# Fitting a helical minibinder to a DUF3227 protein

A lone tryptophan sits on a helix of our target, with leucine and isoleucine side chains a turn away on either side. The target is a DUF3227 domain-containing protein from Nitrososphaerota, and a 68-residue minibinder meets it with its second and third helices. All structures and binding outcomes here are computational predictions, not experimental measurements.

Here is the target: MVEFFSMSDAEKKEIINNALEAGPTIPFPNFAKLFKTWLEILTTLTEEQRNGLFSGYINEISRSPQKLIEFNLDGILEIFLTLKEDEKEILVQTIKKIINELDAEEKRKLMLIIPDNAKKHLNF

And here is the starting binder: MTVKEAKRALRSLKKAAKKVGDPLLAQLSQTFIEILDAPENVSPIFQKFFENNILKTRKLVNEKRAAQ

Predicted complex (target, then binder):
Amino acid sequence: MVEFFSMSDAEKKEIINNALEAGPTIPFPNFAKLFKTWLEILTTLTEEQRNGLFSGYINEISRSPQKLIEFNLDGILEIFLTLKEDEKEILVQTIKKIINELDAEEKRKLMLIIPDNAKKHLNF
Amino acid sequence: MTVKEAKRALRSLKKAAKKVGDPLLAQLSQTFIEILDAPENVSPIFQKFFENNILKTRKLVNEKRAAQ
């Protein structure tokens, strides 16, 4: 397994929470390039690696969903929509799987924050 | 780590990513260099963010190198 993906849960948690705090502070043109490149990298990983990363992010977001509100979520959706169709399909399948594994209360809190347009693309 | 040190590390990582044949990791490194040119990105939160991303990128490049 890739060394990055073998980090301790505590290390992954810290990196994820720092990214969630820092992301909204990045000027959006630069954020968009970073985020798109990272999404493309995620589509090249194994399903197991991708699931682990998304699960880590979704779990930390579900604990403090208000952190999502500080992001430009409409802009994030626009970035996602610029991906190739197969890339979008790979990522949607992963996101839906991980969200559907949340308990009902965690899922409910997250669904209150996700924009309606994004929910449409995720088929929720 | 200073902005100057971070940019030096990222330039090295960009070259290493190209050498292992991973243009996405090279693009990630280059995008961080461009972000560090914006003066508003020197807060403590952002300092930790680019340090974490240098560490992440280095680990990914090293894994690709070892697989070759």

Each step makes one mutation in the working design, the best predicted binder so far, and is judged against it.

## Along the two contact helices

We begin in helix 2 with L28Y, which the calculation strongly favors. Leucine touches the target's Thr37 and Ile41, while tyrosine also reaches Leu34 and Trp38, probably because its ring fills this largely nonpolar patch better. Elsewhere, binder Asn52 gains a hydrogen bond to target Glu14. Tyr28 enters the working design.

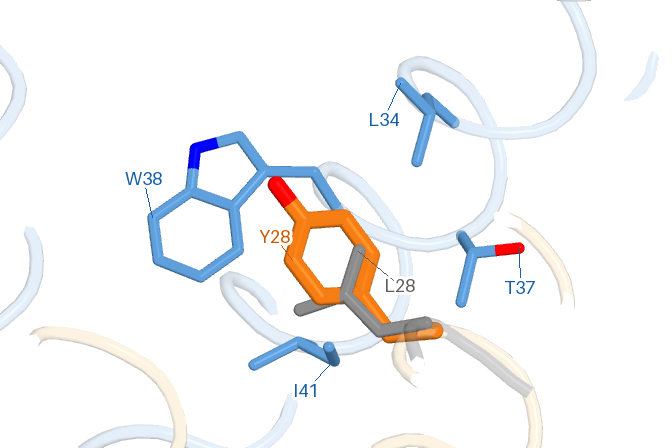
L28Y, with the old side chain in gray, the new one in orange, and target Leu34, Thr37, Trp38 and Ile41 in blue. The close-ups each come from a single predicted structure, whose polar contacts are dashed; the discussion ignores those that don't recur across predictions.

E63K, near the end of helix 3, scores far below the working design. Glutamate lies against target Phe5 and hydrogen-bonds to Gln49; lysine trades both for a contact with Val2. The binder's Asn52, Lys56 and Lys59 also lose contacts, so the charge reversal seems to disturb more than its own site.

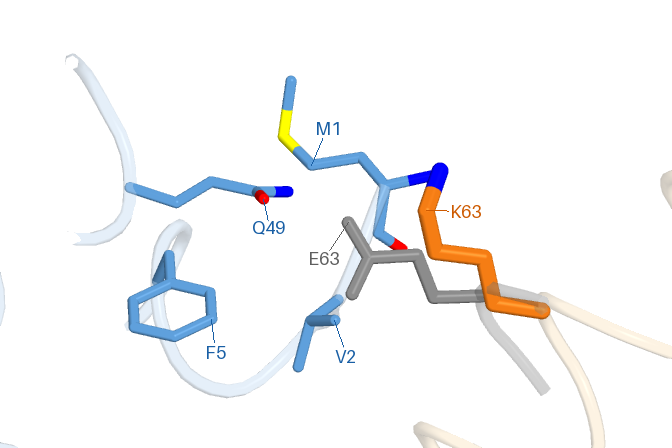
E63K beside target Val2, Phe5 and Gln49.

Earlier in that helix, F49M gives a much poorer predicted binder. Phenylalanine nestles against target Ala19, Ala22 and Ile26. Methionine keeps the backbone hydrogen bond to target Asn18 but loses Ala19, and binder Ile45 loses its own bond to Asn18. A flexible chain apparently cannot replace the flat ring.

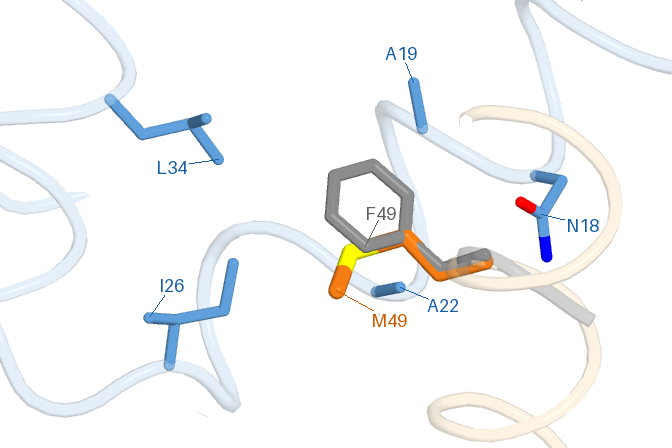
F49M among target Asn18, Ala19, Ala22 and Ile26.

Back at position 63, E63Q scores about level, so glutamate stays. Glutamine gives up target Phe5 but still hydrogen-bonds to Gln49. Set beside the lysine result, this suggests that the hydrogen bond matters more than the negative charge.

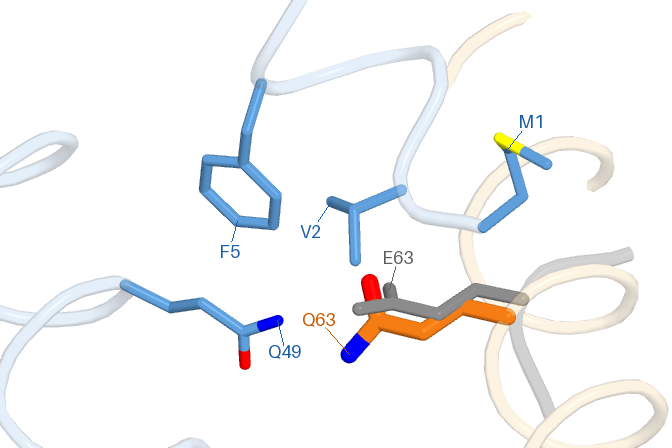
E63Q near target Phe5 and Gln49.

## Helix 2 and the facing target helix

E34W is heavily disfavored by the calculation. Glutamate forms a salt bridge with target Lys33, but with tryptophan here the binder cannot be placed reliably. A bulky ring may suit this polar spot badly, though we have no trustworthy contacts to check.

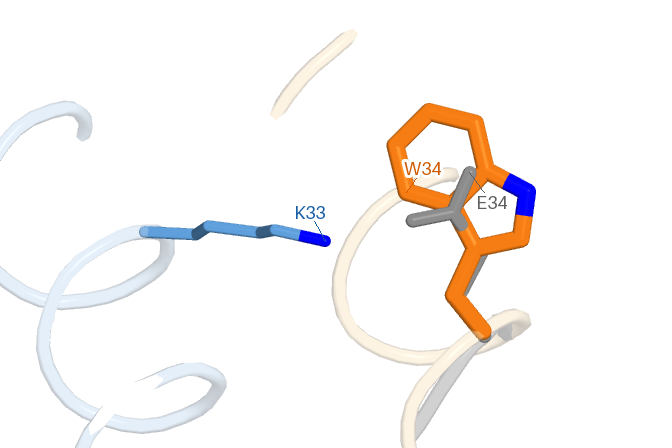
E34W, overlaid on the working design's pose, beside target Lys33.

With L24V, the modelled interaction gets much weaker. Valine touches target Glu40 and Ile41 just as leucine does, but other contacts lapse, including the hydrogen bond from binder Gln27 to target Thr37. Valine is shorter and branches next to the backbone, which may change how the helix sits.

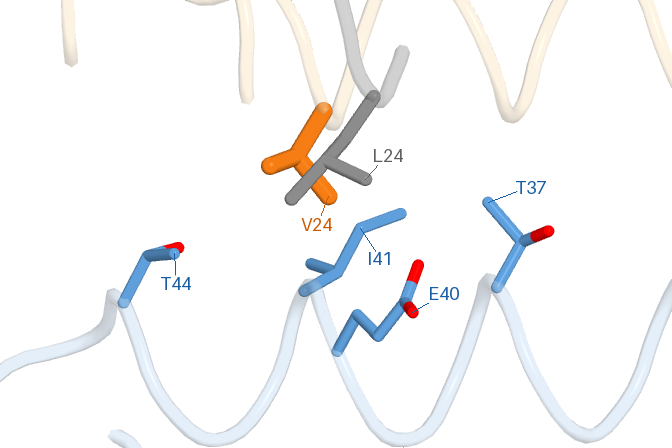
L24V facing target Thr37, Glu40 and Ile41.

I35K is expected to reduce affinity sharply. Isoleucine rests on target Asn30 and Leu34, whereas the lysine variant has no dependable modelled position. The cost of putting a charge against a nonpolar surface is a plausible explanation.

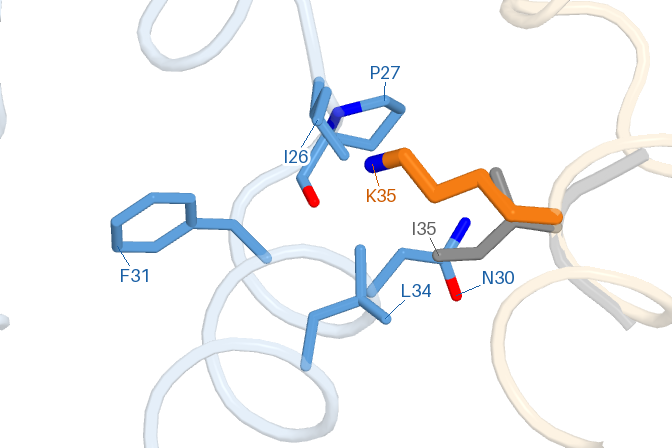
I35K, overlaid on the working design's pose, near target Ile26, Asn30 and Leu34.

Q27R makes little difference to the calculation. Arginine still leans on target Thr37, exchanging glutamine's hydrogen bond there for a salt bridge with Glu40. One polar interaction may simply offset the other, and we keep Gln27.

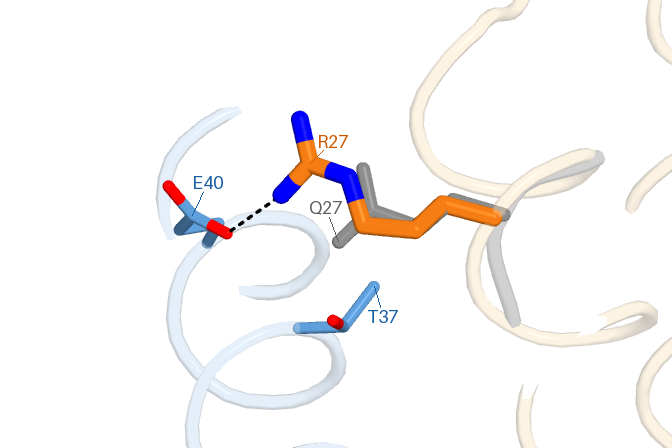
Q27R with target Thr37 and Glu40.

## The length of helix 3

F49L scores far below the working design. Leucine holds on to target Ala19 and Ala22 but loses Ile26 and the backbone hydrogen bond to Asn18. As with methionine, being hydrophobic seems insufficient without the ring's shape and reach.

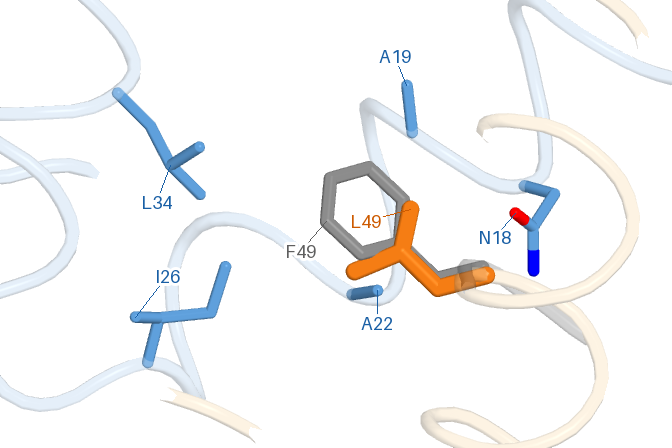
F49L among target Asn18, Ala19, Ala22 and Ile26.

The next step, F49A, also makes the modelled interaction much weaker. Alanine only grazes target Asn18 and Ala22, and the binder's Ile45 and Asn52 lose their hydrogen bonds to Asn18. Phe49, which we retain, probably steadies its neighbors as well as covering the surface.

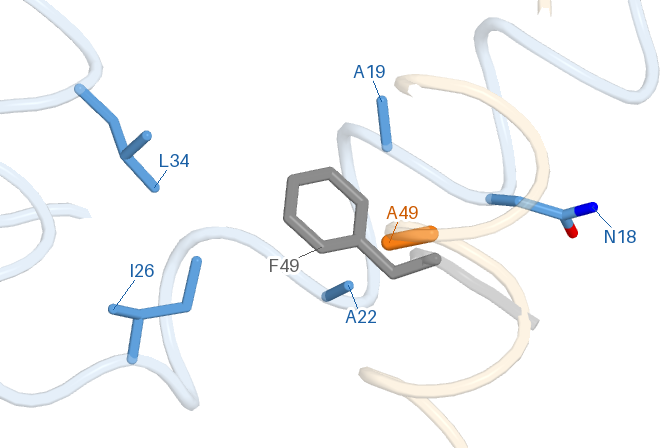
F49A with target Asn18, Ala19, Ala22 and Ile26.

Two turns along, K56F yields a better predicted binder. Lysine contacts target Phe4 and Trp38; phenylalanine at this stage keeps only Trp38. However, binder Leu25 now meets target Ile41, and binder Leu60 meets target Leu45. Better nonpolar packing around the tryptophan may outweigh the hydrogen bonds that binder Asn52 loses. Phe56 joins Tyr28 in the working design.

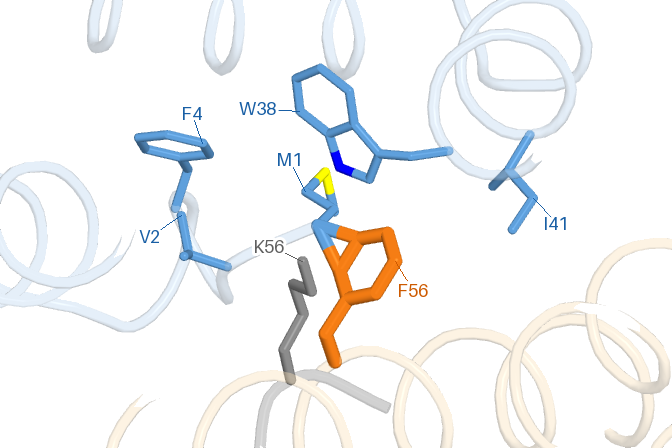
K56F beside target Phe4, Trp38 and Ile41.

V61I leaves predicted affinity about where it is. Neither side chain makes a lasting contact with the target, so the extra carbon presumably has nothing to engage. Valine stays.

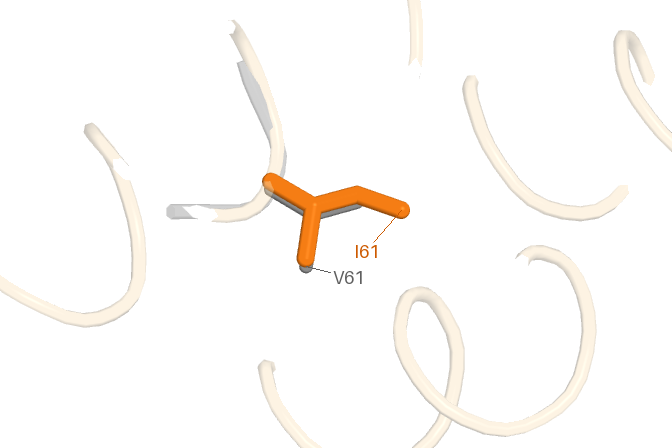
V61I, with no target residue close enough to draw.

## Around the target's Ile41 and N-terminus

In helix 2, L24I is disfavored by the calculation. Isoleucine preserves the contacts with target Glu40 and Ile41, yet binder Gln27 loses its hydrogen bond to target Thr37, and binder Phe56 parts from target Trp38. Since leucine and isoleucine are isomers, shape is the likely cause.

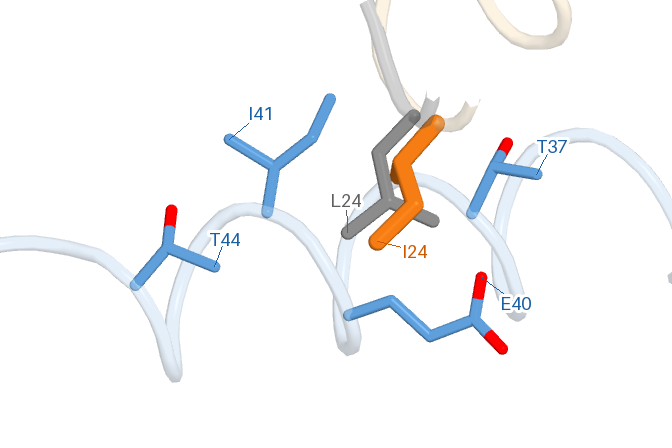
L24I facing target Thr37, Glu40 and Ile41.

K59R, in helix 3, scores about even with the working design and is not kept. Both long, positive side chains lie against target Glu3, so the chemistry hardly changes.

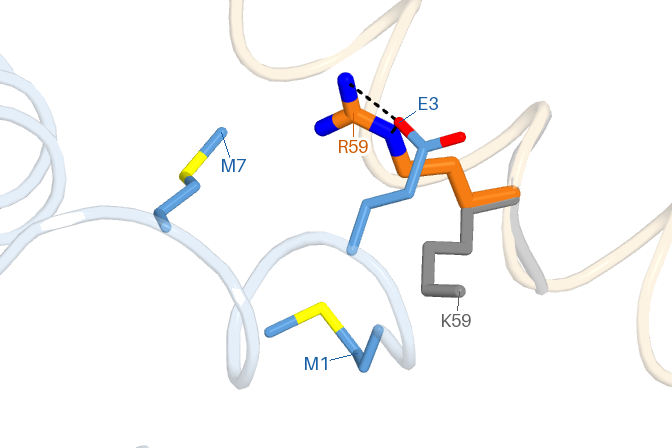
K59R near target Met1, Glu3 and Met7.

L24N is expected to reduce affinity. Where leucine sits against target Glu40 and Ile41, polar asparagine only brushes the surface, and binder Gln27 again loses its hydrogen bond. Every replacement tried here breaks that bond, which suggests that Leu24 helps seat this part of the helix.

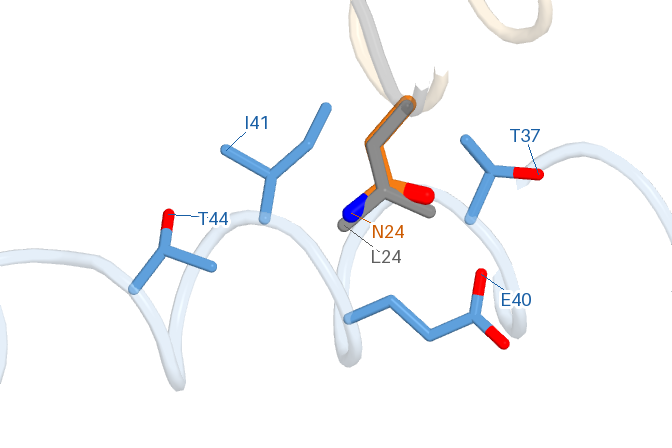
L24N with target Thr37, Glu40, Ile41 and Thr44.

Y28L scores below the working design. Leucine retains target Thr37 and Ile41 but falls short of Leu34 and Trp38. The binder's Leu25, Phe56 and Leu60 lose contacts too, so tyrosine appears to support packing across both helices. It remains in place.

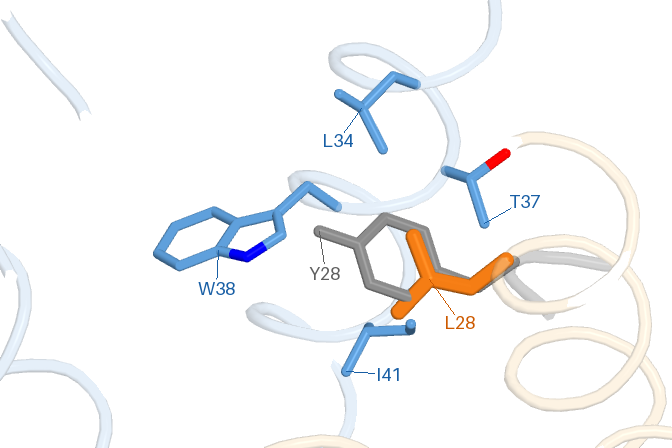
Y28L against target Leu34, Thr37, Trp38 and Ile41.

## Charged positions around the interface

With K48Q, in helix 3, the modelled interaction is essentially unchanged. Glutamine still touches target Asn18 but lacks lysine's salt bridge to Glu14. That pair may be worth little because water competes for both charges. We keep Lys48.

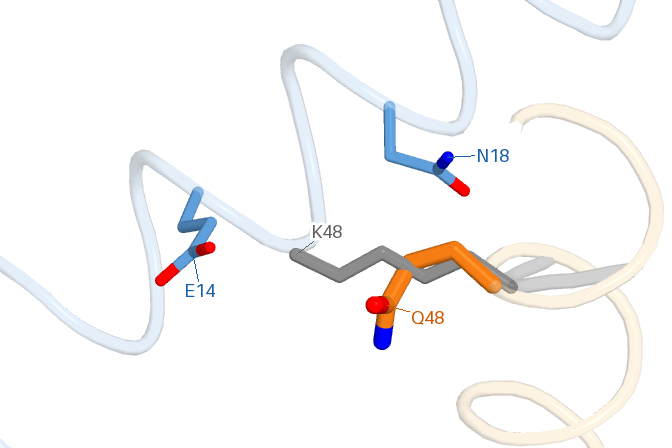
K48Q beside target Glu14 and Asn18.

E34Q, in helix 2, is neither favored nor disfavored, and glutamate stays. The salt bridge to target Lys33 dwindles to a glancing contact at no apparent cost. The tryptophan result here therefore probably reflects bulk or hydrophobicity more than the missing charge.

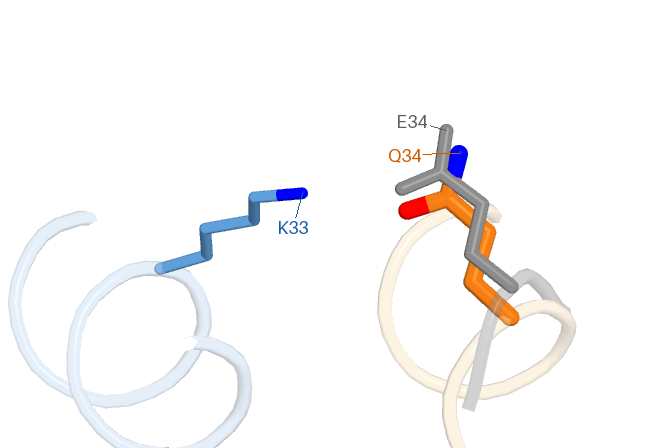
E34Q beside target Lys33.

K59T, in helix 3, is expected to enhance affinity. Lysine lies against target Glu3, whereas threonine hydrogen-bonds to the backbone of Phe4 and touches both Phe4 and Phe5. Binder Leu55 also picks up target Phe4 and Met7, and binder Phe56 reaches target Ile41. A short side chain with a hydroxyl seems to let the target's N-terminal loop settle closer. Thr59 is carried forward.

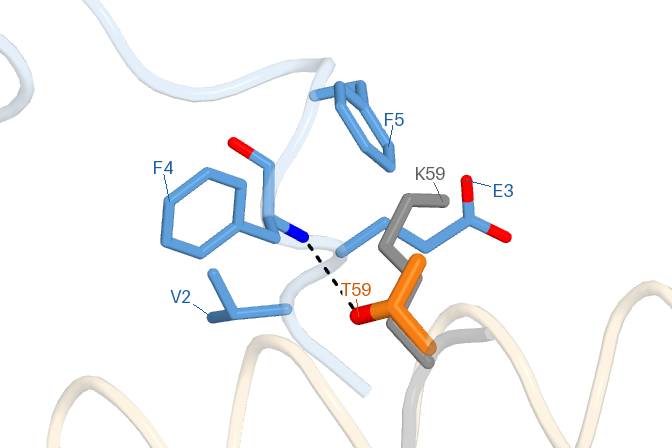
K59T against target Val2, Glu3, Phe4 and Phe5.

## The whole interface

The best design overall is L28Y+K56F+K59T. It scores far above the start, and its interface is predicted with confidence.

Its sequence is: MTVKEAKRALRSLKKAAKKVGDPLLAQYSQTFIEILDAPENVSPIFQKFFENNILFTRTLVNEKRAAQ

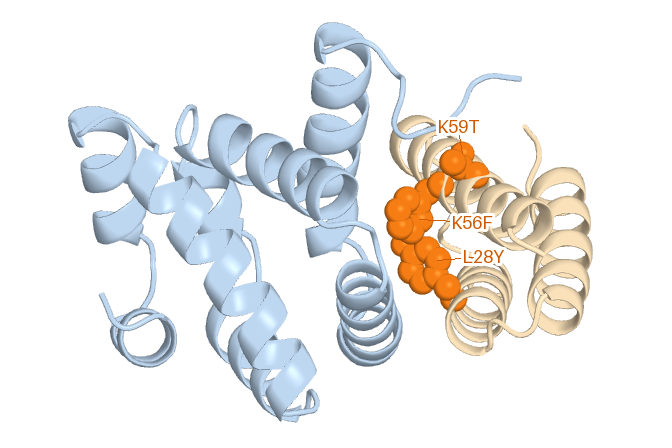
The final complex, with the target in pale blue, the binder in pale orange, and the side chains of L28Y+K56F+K59T as orange spheres.

So what does this target want? The predictions favor aromatic rings on its nonpolar surfaces: binder Tyr28 and Phe56 around target Trp38 and Ile41, and binder Phe49 over target Ala19, Ala22 and Ile26. Alongside them, they favor leucine at binder position 24 and nonpolar isoleucine at 35. Among polar groups, they prefer threonine at 59 for the backbone of target Phe4, and glutamate or glutamine at 63 for target Gln49.

The salt bridges from binder positions 34 and 48 each appear dispensable, and adding one at 27 brings no predicted gain. What the predictions advise against is replacing the rings at 28 or 49 with nonaromatic side chains, putting a beta-branched or polar residue at 24, placing tryptophan at 34, and bringing lysine into 35 or 63.